Mutating an antibody Fv against a DUF5611 protein

The target is a DUF5611 domain-containing protein from Thermoplasmatales.

Target sequence: MVRDYPVKRNFKTDLETLLSKCRTYDPEANARDGHIFMSVPGLKRIEIYAEGKKIFVTTETDTGYREPEKTVKIYNALIEDLTGYSAKERKKMLTK

Starting Fv, with VH and VL each numbered sequentially: VH: EVKLVESGGGLVQPGGSLRLSCATSGFTFSNYFMAWVRQPPGKALEWLAFIRKSGNGDTTDYSASVKGRFTISRDNSQSILYLQMNTLRAEDSATYYCARDLTSINKEAYWGQGTLVTVSA VL: QVLMTQTPLSLPVSLGDQASISCRSSQSLLFLDFDDLLEWYLQKPGQSPKLLIYKAINRASGVPDRFSGSGSGTDFTLKISRVEAEDLGVYYCFQTLYQQSTFGGGTKLEIK

All structures and effects on binding here are a model's predictions, not measurements.

Problem 1. Is predicted binding lost with VL Leu37Phe and VL Gln99Lys?

Solution. No, it is gained, and this design becomes the reference, the best so far. Gln99 only grazes the target, whereas Lys99 forms a salt bridge with target Glu67. Position 37 trades target Pro68 for Thr61. The pose also shifts, so neither mutation can be credited alone.

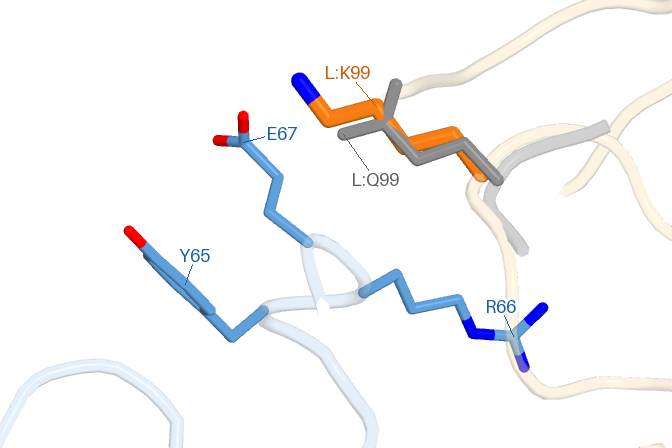
VL Gln99Lys beside target Tyr65, Arg66 and Glu67, with the old binder overlaid on the new pose (old side chain gray, new orange, target blue). These views use one predicted model apiece and draw its polar contacts as dashes; the text follows the consensus of the predictions, so the two can differ.

Problem 2. Does VH Thr103Val give better predicted affinity than the reference has?

Solution. No, far poorer, so threonine stays. In CDR-H3 it rests against target Thr63, and with valine the model cannot place the binder confidently. The two are similar in size, suggesting that the hydroxyl matters.

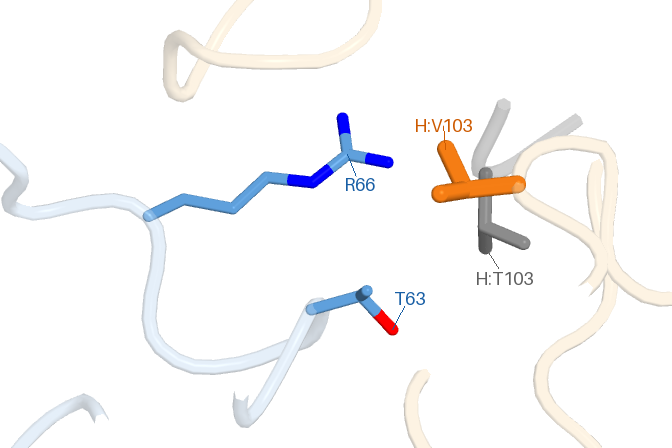
VH Thr103Val near target Thr63 and Arg66.

Problem 3. Could VL Leu97Gln boost predicted binding?

Solution. No, it likely reduces binding sharply and is rejected. Leu97 in CDR-L3 lies against target Pro68, and the variant has no reliable pose. A polar amide is probably a poor partner for that nonpolar ring.

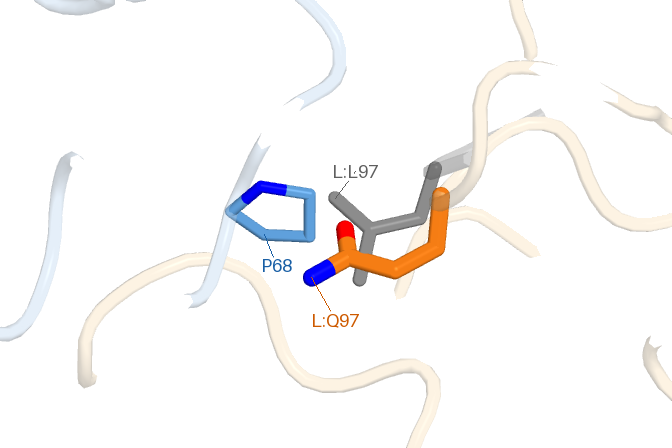
VL Leu97Gln, overlaid on the earlier pose, beside target Pro68.

Problem 4. Is predicted binding lost with VH Phe33Thr, VL Phe31Gln and VL Phe37Leu?

Solution. Yes, it declines steeply, and the reference stands. VH Phe33 covers target Thr63 and Gly64, VL Phe37 touches Thr61, and VL Phe31 nestles among Leu43, Thr61, Pro68, Thr71 and Val72. Without these rings the pose becomes uncertain, though no single loss can be blamed.

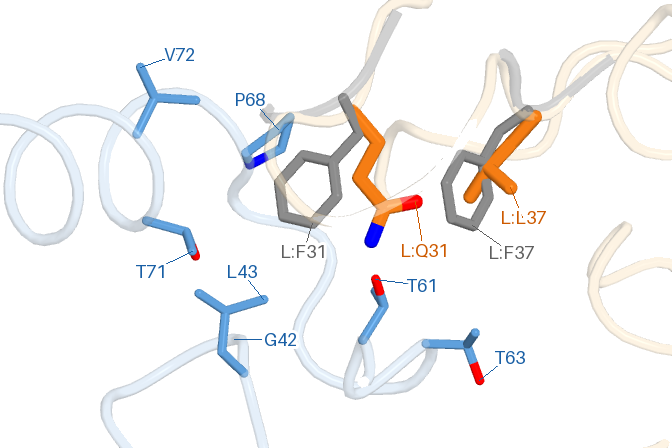
VL Phe31Gln and Phe37Leu, overlaid on the earlier pose, near target Leu43, Thr61, Pro68 and Val72.

Problem 5. Does VH Phe33His improve on the reference's predicted affinity?

Solution. Yes, and it is carried forward. Phenylalanine in CDR-H1 only packs against target Thr63 and Gly64. Histidine keeps the Thr63 contact and adds a hydrogen bond to it, so a polar ring seems to suit this loop better.

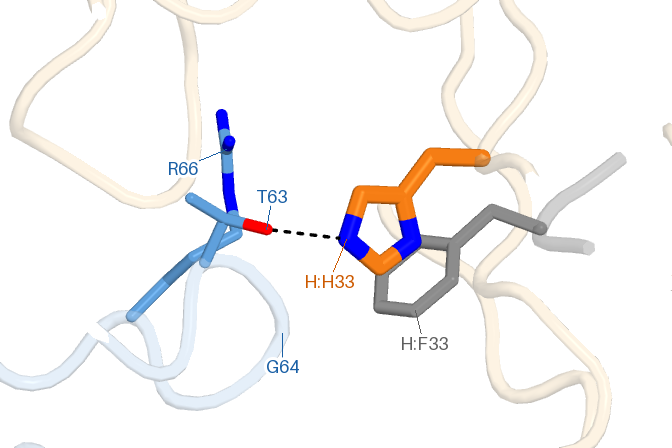
VH Phe33His beside target Thr63, Gly64 and Arg66.

Problem 6. Could VH Lys53Asn strengthen modelled binding?

Solution. Yes, it likely does, and it joins the reference. Lys53 in CDR-H2 sits near target Lys44, while asparagine makes no lasting contact. Relief of charge repulsion is a plausible cause. The VH Leu102 backbone also gains a hydrogen bond to target Arg66.

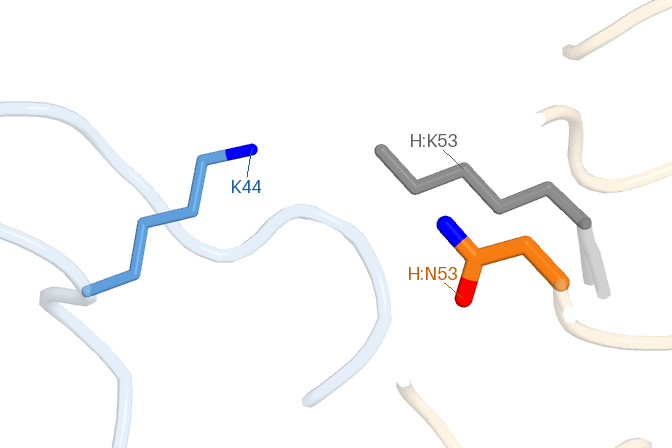
VH Lys53Asn near target Lys44.

Problem 7. Is predicted binding lost with VH Ile105Val and VL Asp33Pro?

Solution. Yes, it declines, and the pair is set aside. Valine touches target Thr63 as isoleucine does. Asp33 in CDR-L1 merely brushes target Lys91, whereas proline leans on Arg3. However, VH Leu102 loses its bond to target Arg66, and VL Leu32 leaves target Leu43.

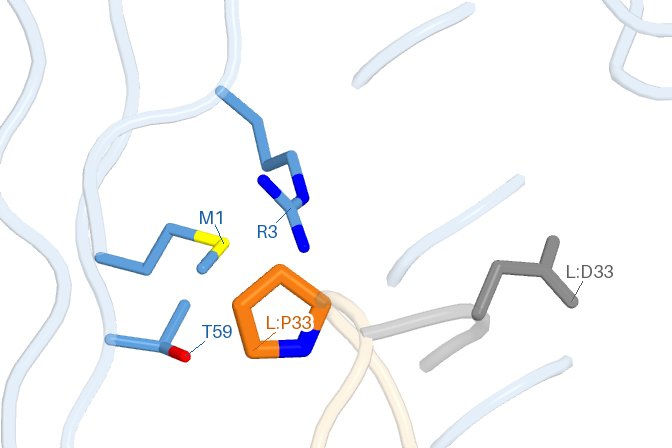
VL Asp33Pro near target Met1, Arg3 and Thr59, with the old binder overlaid on the new pose.

Problem 8. Does VL Phe31Trp give better predicted affinity than the reference has?

Solution. No, poorer, so phenylalanine remains. Tryptophan adds a hydrogen bond to target Thr61 but loses Leu43, and VH contacts with target Gly64 and Arg66 lapse. The larger ring may fit this mostly nonpolar patch less well.

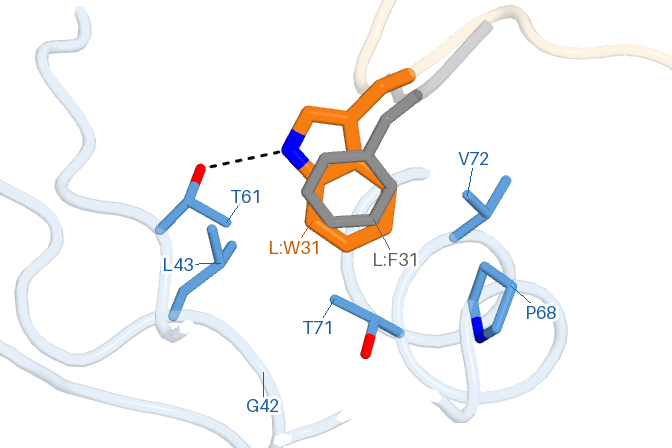
VL Phe31Trp among target Leu43, Thr61, Pro68, Thr71 and Val72.

Problem 9. Could VL Phe34Gly boost predicted binding?

Solution. No, it likely reduces binding, and the reference is unchanged. The ring covers target Met1 and Arg3, which glycine scarcely reaches. New hydrogen bonds from neighbouring VL residues apparently do not make up for the lost packing.

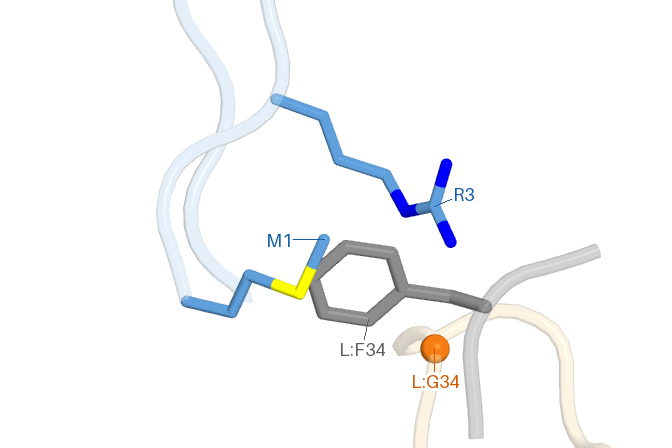
VL Phe34Gly beside target Met1 and Arg3.

Problem 10. Is predicted binding lost with VH Ala109Ser, VL Phe31Leu and VL Asp33Pro?

Solution. Yes, it falls greatly, and the set is rejected. VH position 109 stays clear of the target, and Pro33 gains packing and a backbone hydrogen bond with target Arg3. Leu31 keeps only target Pro68 from the patch that phenylalanine fills, making it the main suspect, although it is not tested alone.

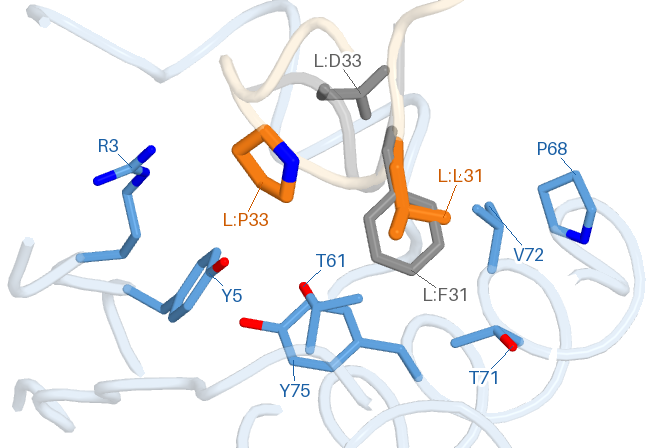
VL Phe31Leu and Asp33Pro near target Arg3, Thr61, Pro68 and Val72.

Problem 11. Does VL Asp33Pro alone improve on the reference's predicted affinity?

Solution. No, affinity is poorer, so the reference holds. Proline again swaps a faint contact with target Lys91 for packing on Arg3, but VL Phe31 loses target Leu43. In this setting, proline may constrain CDR-L1 unfavorably.

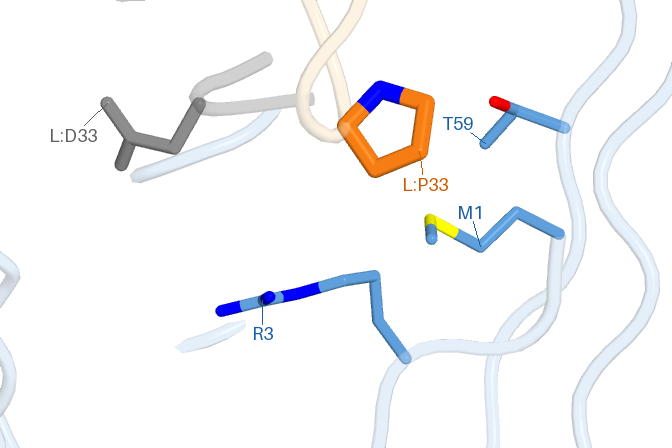
VL Asp33Pro near target Met1, Arg3 and Thr59, with the old binder overlaid on the new pose.

Problem 12. Could VH Phe50Gly strengthen modelled binding?

Solution. No, it likely weakens binding greatly and is rejected. Phe50 packs against target Arg66, as aromatic rings often do with arginine. Glycine offers no such support, and two backbone hydrogen bonds to Arg66 disappear. VH Asp61 gains a salt bridge to that arginine, but VH Arg52 brings a like charge close.

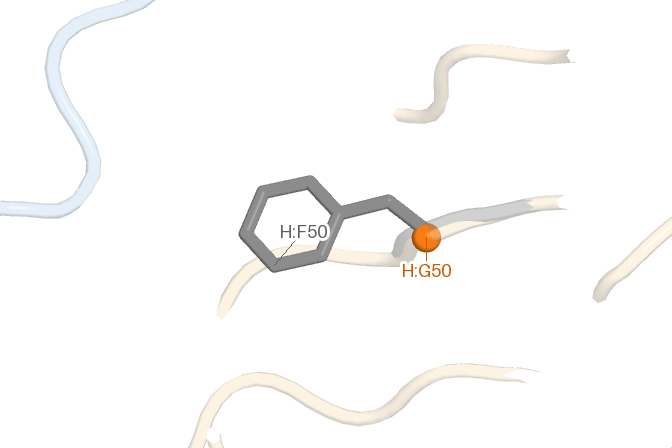
VH Phe50Gly, with the old binder overlaid on the new pose and no target residue close enough to draw.

Problem 13. Is predicted binding lost with VL Phe37Gln?

Solution. Yes, it declines, so phenylalanine stays. The ring now only skims target Thr61 and Thr63, and glutamine makes no steady contact. That small difference hardly explains the result, though lost contacts elsewhere, with target Arg66 and Val72, hint that the ring supports nearby loops.

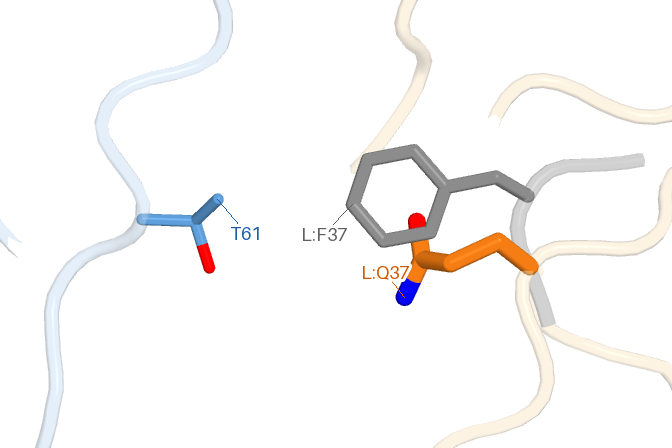
VL Phe37Gln near target Thr61.

Problem 14. Does VH Asn56Phe give better predicted affinity than the reference has?

Solution. No, poorer, and asparagine is retained. It hydrogen-bonds to target Asp62 and touches Gly64. Phenylalanine spreads over Asp62, Gly64 and Tyr65 but cannot make that bond, and VH His33 loses its own to target Thr63. Polar pairing seems worth more here than added bulk.

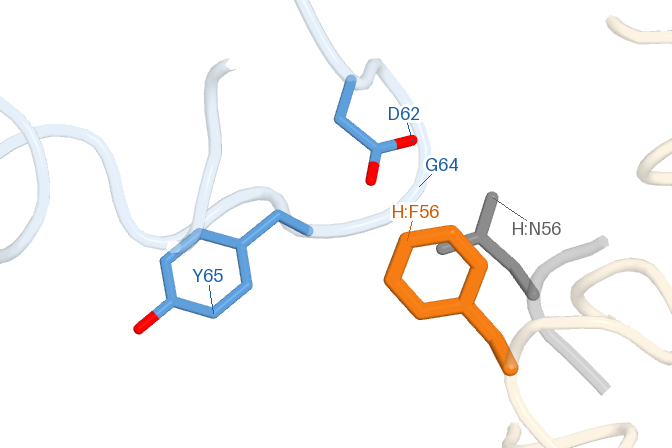
VH Asn56Phe beside target Asp62, Gly64 and Tyr65.

Problem 15. Could VH Asp101Glu, VL Asp33Pro and VL Phe34Gly together boost predicted binding?

Solution. Yes, they likely do, and all three enter the reference. Asp101 has no steady contact, whereas the longer glutamate forms a salt bridge with target Arg66. Pro33 packs against target Arg3 and bonds to it through the backbone, while Gly34 gives up the ring's contacts. Each VL mutation is unfavorable alone, so the salt bridge may outweigh them, or glycine may help the loop accommodate proline. No trial separates these explanations.

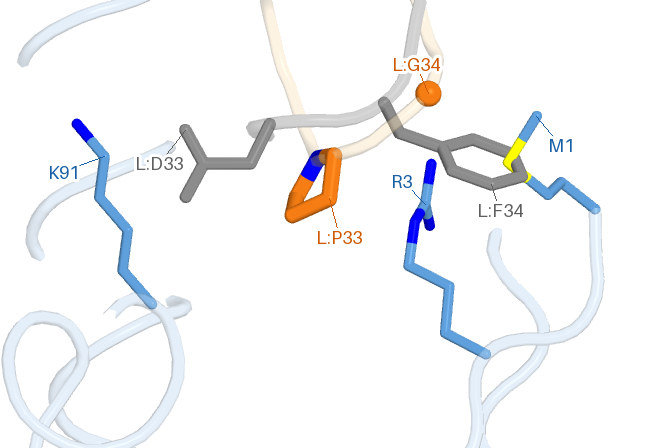
VL Phe34Gly and Asp33Pro near target Met1, Arg3 and Lys91.

Problem 16. Is predicted binding lost with VL Pro33Thr?

Solution. Yes, it drops sharply, so proline stays. Threonine gives up proline's packing and backbone bond with target Arg3, and VL Phe31 loses target Val72. Beside Gly34, proline may be what holds the loop in shape.

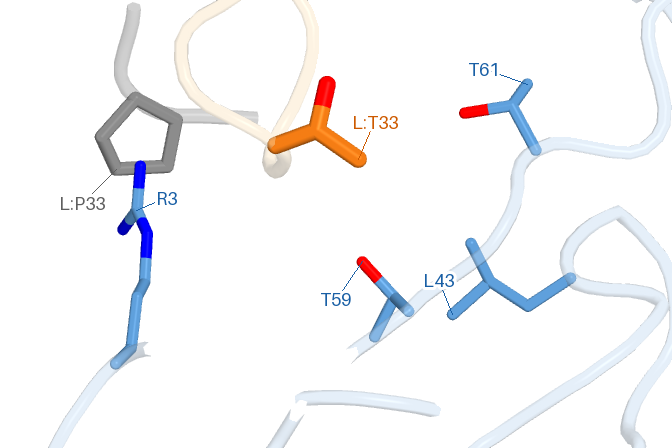
VL Pro33Thr near target Arg3, Leu43, Thr59 and Thr61, with the old binder overlaid on the new pose.

The best design comes from trial 15, with a confidently modelled interface and far better predicted binding than the start. It carries VH Phe33His, Lys53Asn and Asp101Glu, and VL Asp33Pro, Phe34Gly, Leu37Phe and Gln99Lys.

Final sequence: VH: EVKLVESGGGLVQPGGSLRLSCATSGFTFSNYHMAWVRQPPGKALEWLAFIRNSGNGDTTDYSASVKGRFTISRDNSQSILYLQMNTLRAEDSATYYCARELTSINKEAYWGQGTLVTVSA VL: QVLMTQTPLSLPVSLGDQASISCRSSQSLLFLPGDDFLEWYLQKPGQSPKLLIYKAINRASGVPDRFSGSGSGTDFTLKISRVEAEDLGVYYCFQTLYKQSTFGGGTKLEIK

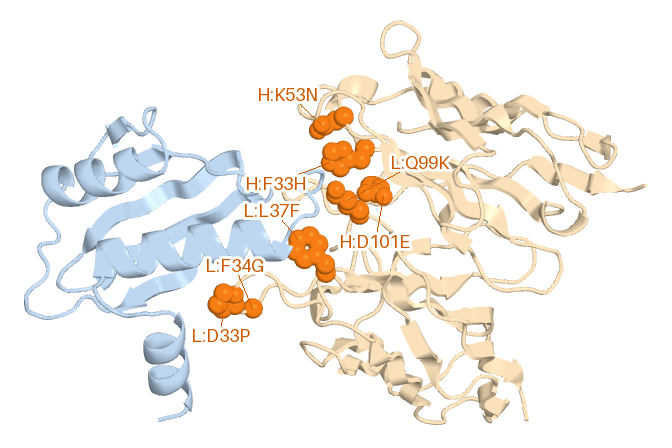
The final complex, with the target pale blue, the binder pale orange and side chains that differ from the start as orange spheres.

The predictions favor polar and charged partners along the target loop from Asp62 to Glu67: VH Asn56 for Asp62, VH His33 for Thr63, and VH Phe50 packed against Arg66. The best design also pairs VH Glu101 with Arg66 and VL Lys99 with Glu67, though neither is tested alone. The target's helix and nearby Leu43 favor nonpolar partners, with VL Phe31 filling the patch and VL Leu97 on Pro68. At target Arg3, VL Pro33 is favored only in the design that also has VL Gly34 and VH Glu101.

The predictions argue against a positive charge near target Lys44, a larger or smaller residue at VL 31, glutamine at VL 37 or 97, and removal of the VH Phe50 ring or the VH Thr103 hydroxyl.